# Reading an antibody interface with an ArsR-type protein

The target is a bacterial HTH arsR-type domain-containing protein.

Target sequence: MAPREHAHPALCDVELVTVLSALAEPTRLRIVRMLAAMEGERAWKDIDLPIAQSTLSHHLKILRNAGLVHNRSEGTRCFISLRDDELESRFPGLLESVLSCGDGLAPEGTRDA

Starting antibody Fv, with heavy (HC) and light (LC) chains each numbered sequentially: VH: QVQLQESGPGLVKPSETLSLTCTVSGFPVSGATWHWVRQAPGKGLEWLGVIDVDEKTEYNTPFTSRLTISVDTSKNQFSLKLSSVTAADTAVYYCARRRLGPFTHWGQGTLVTVSS VL: EIVLTQSPDFQSVTPKEKVTITCRASQSIAFHLHWYQQKPDQSPKLLIKHASELQSGIPSRFSGSGSGTDFTLTINSLEAEDAATYYCQQSFSKPWTFGQGTKLEIK

Predicted starting complex, target first:
């Protein structure tokens, strides 16, 4: 039985607003930041977020359809990686700028000092 | 794990072409954006140029007429050619991978001396 | 092009001391500043990215701060192994540029 393959858009077919819309959600931004902090792939089971698996799957689908992540299946296991080099070619500087602006996790009071 | 290693002649005569190859292991060369950076002896670091996943290149302004960066996917390598060299081109040459701003991976560097 | 000016050029320091190195950009570069360590005969090693984010595997005695034009690398309790040259690098706009370097030596 052939492995299940996810559909991934070619970055030349992805519009900027689709990428920005995918990043405009706190959980998806955290996922992207997590993948940016590491090399290679991360197993889905190792994504440590306080959300249901169906919610995680939904967010990963949105990120995949926006060209931000690559999802690879291997038997029953799923792996995810960031398409940052392709995004850099298609949208120079975009992802770096988004990620360099802080993660939004700082305590509210400390940012205003 | 991604590893980079520079290779090529350590001595080049003035007016000739400096030619270096970076061998990439642990990652497909077609999957990333690749850079060359150099460091003259006792000096700081100078970015030379880049080749992206679409094989588009961009070169630092002083080098636009002399520099060529290319990719060979069959050997998993990318290359530097710098024409019309002078003693000012004597440096350690690094290949590097840039990821989301910084250069995250560097080769070991190779010294190229331009001398008669 | 964006010029990065580091200070000091050279500093002789005693182990366990707090060391501060600055990098000033000729224009605002937001948080697009990165720090590297380079030991003799070695390639540069990434320490800090995006002004303040510690790279995986780097000791917590290293930290970075700043935004805009003024950035600081801090080594909170210097170890002998930290004797090296330190460079800042901006990724705000091409060409990518580096500071001139700050050499730290152990007294």
């Amino acid at each position: 039985m052939a492995p299940r393959e996810h559909a991934h858009p070619a970055l030349c077919d992805v519009e900027l607003v689709t990428v920005l819309s995918a990043l405009a959600e706190p959980t998806r931004l955290r996922i992207v930041r997590m993948l940016a902090a590491m090399e290679g792939e991360r197993a889905w089971k190792d994504i440590d977020l306080p959300i249901a698996q169906s919610t995680l799957s939904h967010h990963l689908k949105i990120l995949r359809n926006a060209g931000l992540v690559h999802n690879r299946s291997e038997g029953t296991r799923c792996f995810i990686s960031l398409r940052d080099d392709e995004l850099e070619s298609r949208f120079p500087g975009l992802l770096e700028s988004v990620l360099s602006c802080g993660d939004g996790l700082a305590p509210e009071g400390t940012r205003d000092a | 794990q991604v590893q980079l290693q520079e290779s090529g002649p350590g001595l080049v005569k003035p007016s000739e072409t400096l030619s270096l190859t970076c061998t990439v292991s642990g990652f497909p060369v077609s999957g990333a954006t690749w850079h060359w950076v150099r460091q003259a002896p006792g000096k700081g670091l100078e970015w030379l140029g880049v080749i992206d996943v679409d094989e588009k290149t961009e070169y630092n302004t002083p080098f636009t007429s002399r520099l060529t960066i290319s990719v060979d996917t069959s050997k998993n390598q990318f290359s530097l050619k710098l024409s019309s060299v002078t003693a000012a081109d004597t440096a350690v040459y690094y290949c590097a991978r840039r990821r989301l701003g910084p250069f995250t991976h560097w080769g070991q560097g190779t010294l190229v001396t331009v001398s008669s | 092009e964006i010029v990065l000016t580091q200070s000091p050029d050279f500093q002789s320091v005693t182990p366990k001391e707090k060391v501060t190195i600055t990098c000033r950009a000729s224009q605002s570069i937001a948080f697009h500043l990165h720090w590297y360590q380079q030991k003799p005969d070695q390639s540069p090693k990434l320490l800090i990215k995006h002004a303040s984010e510690l790279q995986s595997g780097i000791p917590s005695r290293f930290s970075g701060s700043g935004s805009g034009t003024d950035f600081t690398l801090t080594i909170n309790s210097l170890e002998a192994e930290d004797a090296a040259t330190y460079y800042c690098q901006q990724s705000f706009s091409k060409p990518w540029t580096f500071g001139q370097g700050t050499k730290l030596e152990i007294k």

All structures and effects here come from computational predictions of the interface, not from measurements.

## Around the target's Glu96 and Asp85

Problem: LC Ser91 hydrogen-bonds to target Glu96. What follows from mutating Ser91 to Asn?

Solution: The predicted effect is neutral, so the starting design remains the baseline. Asn keeps the bond, and LC His50 gains one to Glu96. Either small polar residue seems to serve.

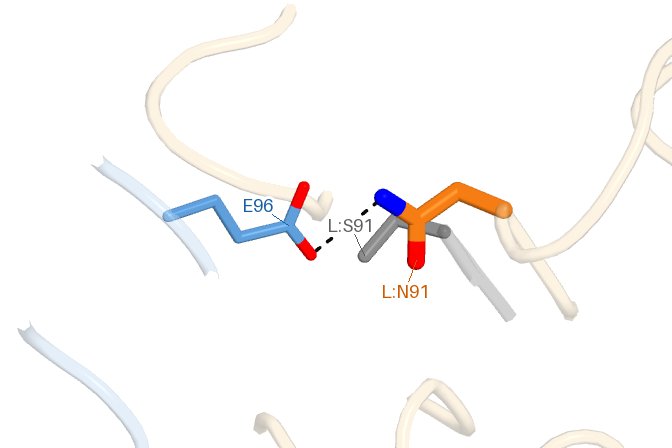
LC Ser91 to Asn beside target Glu96, with the old side chain gray, the new one orange and the target blue. Throughout, dashed lines are the polar contacts of just the one model drawn; some don't hold up in repeat predictions, and the text doesn't count them.

Problem: HC Arg97 forms a salt bridge with target Asp85. How does Arg97 to Ser fare?

Solution: This variant is expected to be a far weaker binder, and it cannot be reliably placed on the target. Serine probably lacks the reach and charge to pair with Asp85.

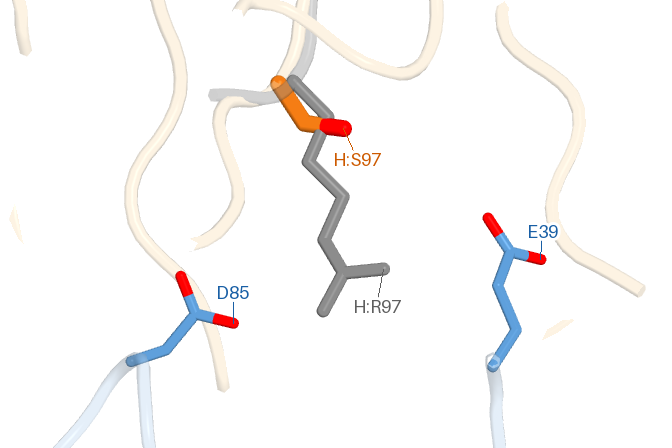
HC Arg97 to Ser, overlaid on the baseline pose, with target Glu39 and Asp85.

## The target's Leu95 patch and Ser100

Problem: HC Leu100 rests against target Ala36, Asp84 and Leu95, and LC Phe31 against target Ser100. What if we combine HC Leu100 to Tyr with LC Phe31 to Trp?

Solution: The predicted effect is negative. Both new rings reach more target residues, but HC Asp54 loses its hydrogen bond to target Ser89, and HC Arg98 its salt bridge to target Glu96. Added bulk may disturb the fit, though neither mutation can be blamed alone.

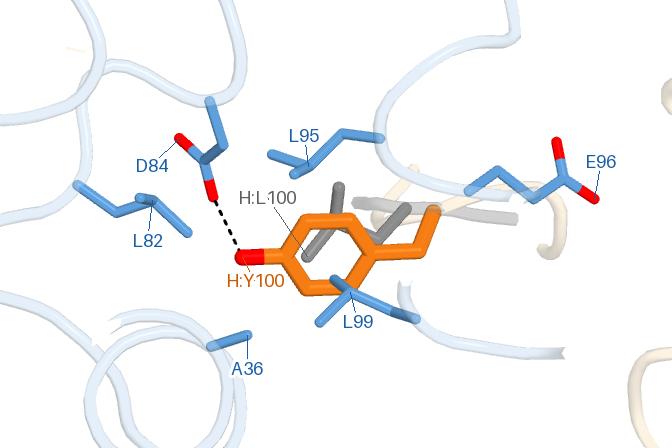
HC Leu100 to Tyr among target Ala36, Leu82, Asp84, Leu95, Glu96 and Leu99.

Problem: What does LC Phe31 to Arg do, replacing the ring that lies against target Ser100?

Solution: We expect a stronger binder, and it becomes the baseline. Arginine only grazes Ser100 in this model, so its contacts do not explain the gain.

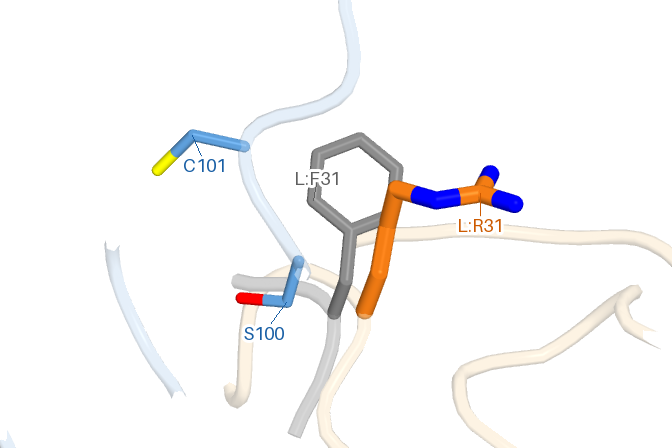
LC Phe31 to Arg near target Ser100 and Cys101.

Problem: HC Leu100 contacts target Ala36, Asp84 and Leu95, while LC His34 hardly reaches target Glu96. What comes of HC Leu100 to Ser with LC His34 to Phe?

Solution: The predicted effect is strongly negative, with no dependable pose. Serine may give up nonpolar packing, or phenylalanine may crowd its neighbors; the pair cannot tell us which.

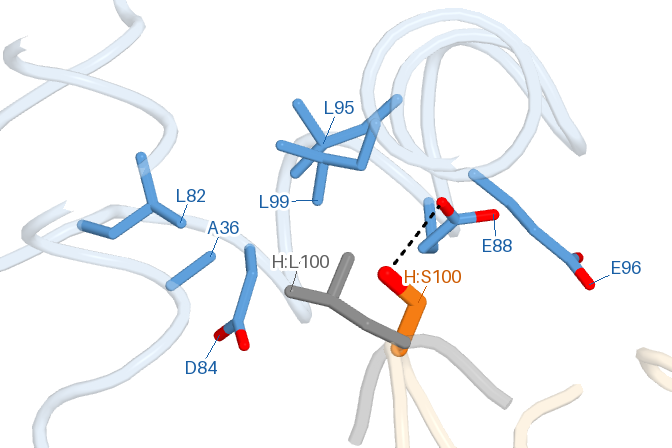
HC Leu100 to Ser, with target residues including Ala36, Asp84 and Leu95.

Problem: LC His32 hydrogen-bonds to target Glu96 and leans on both it and Ser97. What about His32 to Pro?

Solution: Much weaker binding is predicted. Proline scarcely meets Glu96, the pose moves, and HC Asp52 loses a hydrogen bond to target Ser89. Proline's constrained backbone may distort the loop.

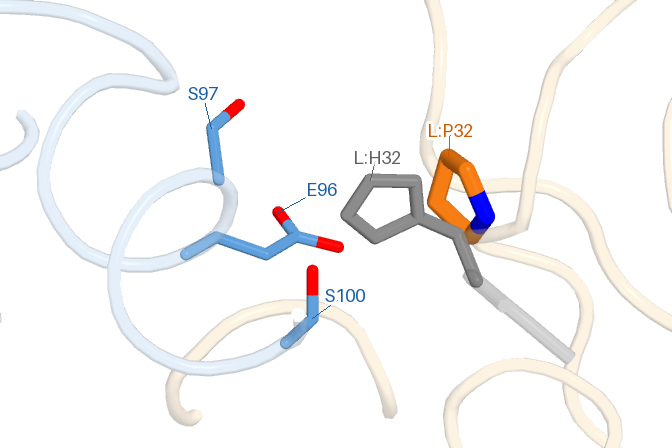
LC His32 to Pro beside target Glu96, Ser97 and Ser100.

Problem: HC Leu100 sits against target Ala36, Asp84 and Leu95. Does Leu100 to Ile change anything?

Solution: The predicted effect is positive, and this variant is the new baseline. Isoleucine keeps those contacts and adds target Glu96 and Leu99. Since it matches leucine in size, its branching probably fits this partly nonpolar patch better.

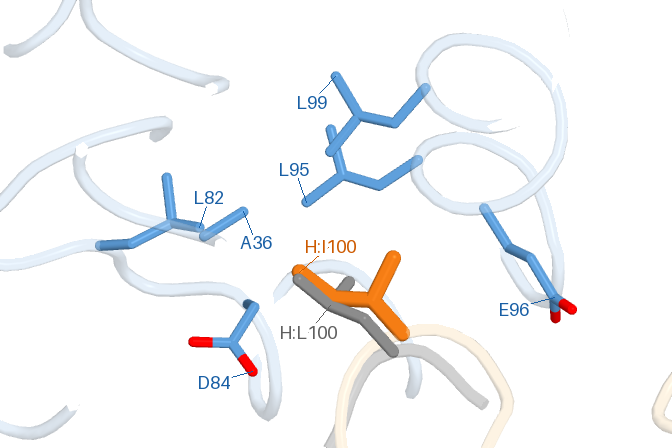
HC Leu100 to Ile among target Ala36, Leu82, Asp84, Leu95, Glu96 and Leu99.

## The CDR1 and CDR2 loops

Problem: HC Asp54 hydrogen-bonds to target Ser89. Where does Asp54 to Ser leave us?

Solution: Predicted binding is about the same, and the baseline stands. The new serine makes little contact with Ser89, suggesting that this bond contributes little.

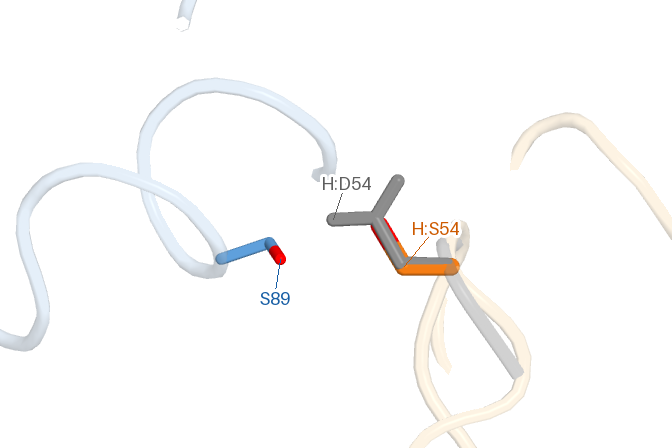
HC Asp54 to Ser near target Ser89.

Problem: HC Gly31 only brushes target Asp85. What would you expect from Gly31 to Lys?

Solution: The predicted effect is negligible, so glycine stays. Lysine also just brushes Asp85; opposite charges need not form a salt bridge.

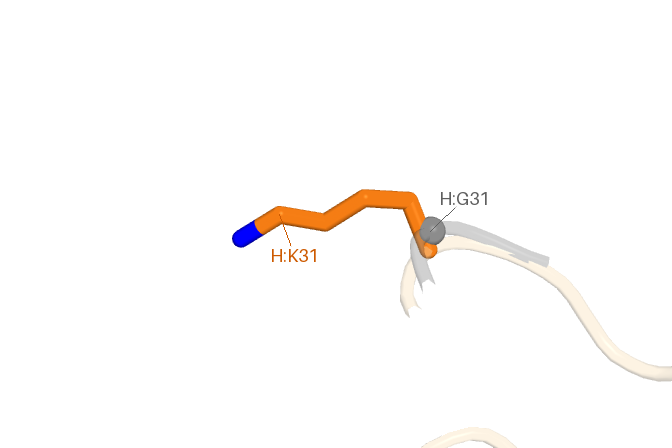
HC Gly31 to Lys, with no target residue near enough to draw.

Problem: LC His50 lies against target Glu96 and Ser100. How does His50 to Gln compare?

Solution: It is expected to bind about equally well and is not adopted. Glutamine keeps both contacts and hydrogen-bonds to Glu96, while LC Arg31 loses a bond it makes in the current baseline to Ser100's backbone. The two changes may cancel.

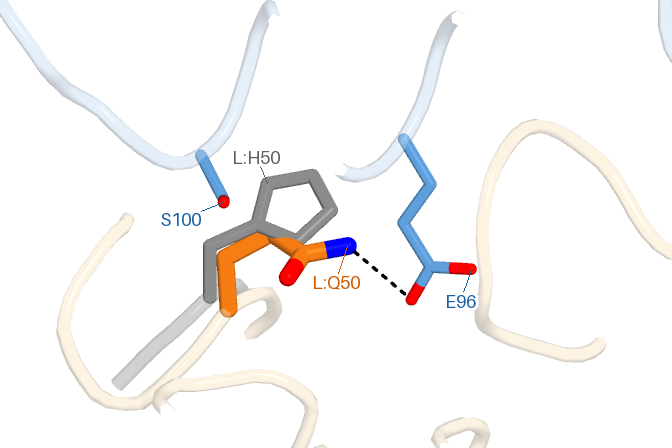
LC His50 to Gln beside target Glu96 and Ser100.

Problem: HC Thr33 hydrogen-bonds to target Asp85 through backbone and side chain, and LC His32 bonds to and rests on target Glu96. What happens with HC Thr33 to Ser plus LC His32 to Phe?

Solution: No real change is predicted, and the baseline holds. Serine keeps only the backbone bond. Phenylalanine spreads over target Glu96, Ser97 and Ser100, and LC His50 picks up a bond to Glu96, perhaps offsetting the lost bonds.

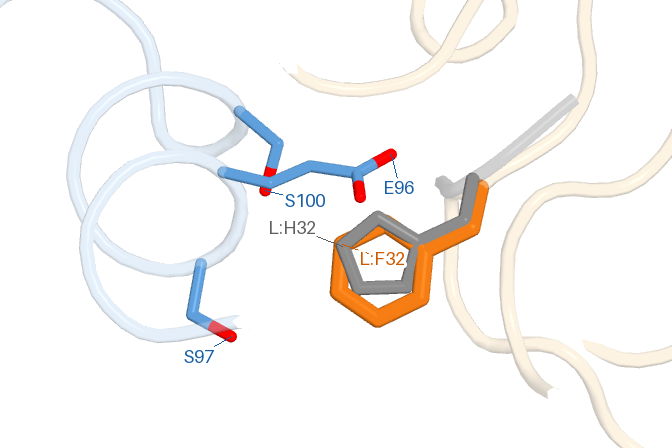
LC His32 to Phe with target Glu96, Ser97 and Ser100.

## Loops facing the target's Asp84, Asp85 and Ser100

Problem: HC Arg99 forms a salt bridge with target Asp84 and hydrogen-bonds to the target backbone at Leu35, Ala36 and Met38. What does Arg99 to Gln bring?

Solution: The variant is expected to be a much weaker binder, and no trustworthy pose emerges. Shorter and uncharged, glutamine probably cannot span the acid and the backbone carbonyls.

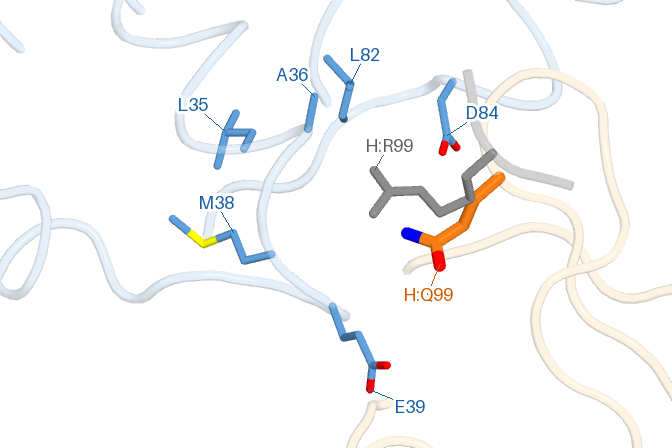
HC Arg99 to Gln, with target residues including Leu35, Ala36, Met38 and Asp84.

Problem: HC Ala32 touches target Asp85, and HC Arg98 forms salt bridges with target Glu88 and Glu96. How do Ala32 to Gly and Arg98 to Thr fare together?

Solution: Their predicted effect is positive, and both enter the baseline. Each new residue only skims Asp85. LC His34 takes over the bond to Glu96 from LC His32, while LC Arg31 and His32 settle against target Ser100 and Ser97, respectively. Smaller residues may let the LC seat better, but neither mutation is tested alone.

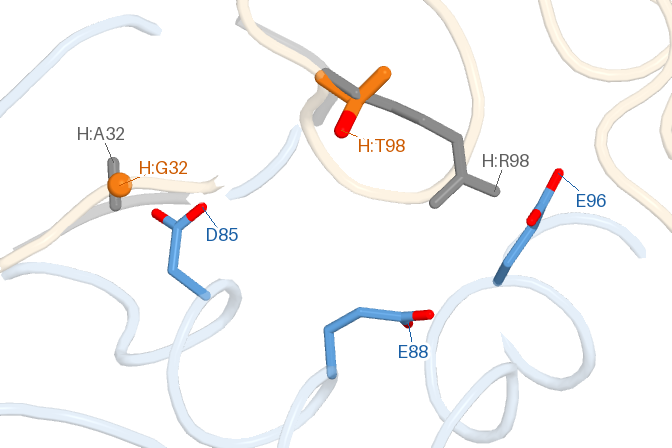
HC Arg98 to Thr and Ala32 to Gly with target Asp85, Glu88 and Glu96.

Problem: LC Arg31 now contacts target Ser100 and bonds to its backbone. What of Arg31 to Tyr?

Solution: The predicted effect is neutral, and arginine remains. Tyrosine lies along target Ser100 and Cys101, and LC His32 regains its bond to target Glu96, possibly an even trade.

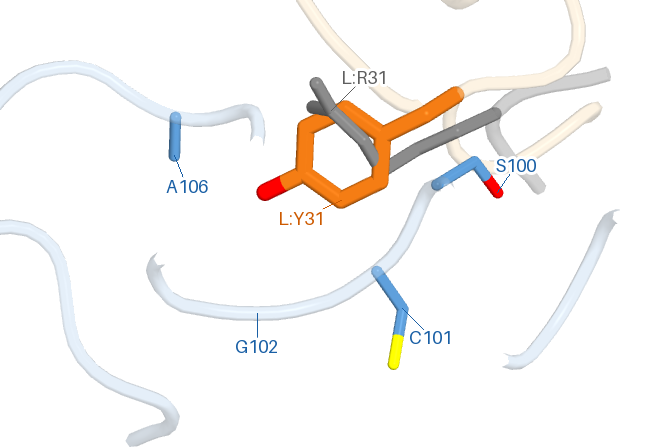
LC Arg31 to Tyr near target Ser100, Cys101, Gly102 and Ala106.

Problem: HC Gly32 has only a glancing contact with target Asp85. What results from Gly32 to Asn?

Solution: A far weaker binder is predicted, so glycine is kept. Asparagine hardly touches Asp85 either, but the pose shifts and HC Thr33 loses a hydrogen bond to that acid. The loop may lack room for a larger residue.

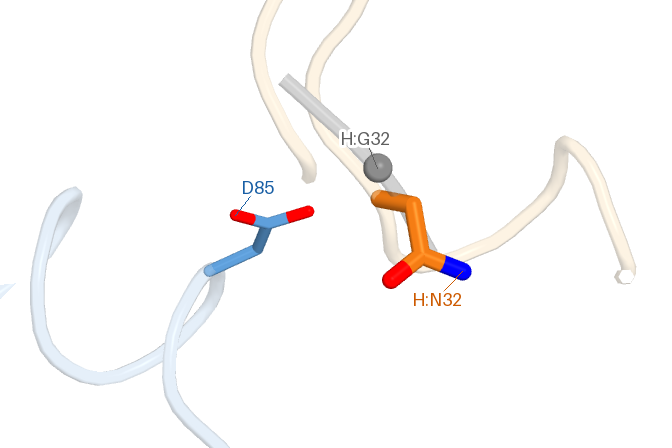
HC Gly32 to Asn near target Asp85.

## The whole interface

The best design carries HC Ala32 to Gly, Arg98 to Thr and Leu100 to Ile, plus LC Phe31 to Arg. It is expected to be a far stronger binder than the start, with a confidently modelled interface.

Final sequence: VH: QVQLQESGPGLVKPSETLSLTCTVSGFPVSGGTWHWVRQAPGKGLEWLGVIDVDEKTEYNTPFTSRLTISVDTSKNQFSLKLSSVTAADTAVYYCARTRIGPFTHWGQGTLVTVSS VL: EIVLTQSPDFQSVTPKEKVTITCRASQSIARHLHWYQQKPDQSPKLLIKHASELQSGIPSRFSGSGSGTDFTLTINSLEAEDAATYYCQQSFSKPWTFGQGTKLEIK

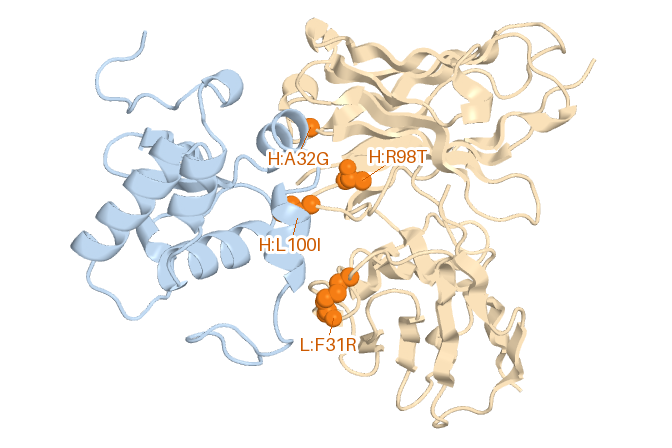
The final complex, with the target pale blue, the binder pale orange and mutated side chains as orange spheres.

What does this target want? The predictions favor arginines at HC 97 and 99, facing target Asp85 and Asp84, and isoleucine at HC 100 against target Ala36, Leu95 and Leu99. They also favor HC Gly32 paired with Thr98, even at the cost of salt bridges. Along target Glu96 to Ser100, they accept several mixes of packing and hydrogen bonds, including arginine or tyrosine at LC 31.

They disfavor short, neutral replacements for those two HC arginines, proline at LC 32 and asparagine at HC 32. Serine and tyrosine at HC 100 are suspect too, although each appears only alongside another mutation.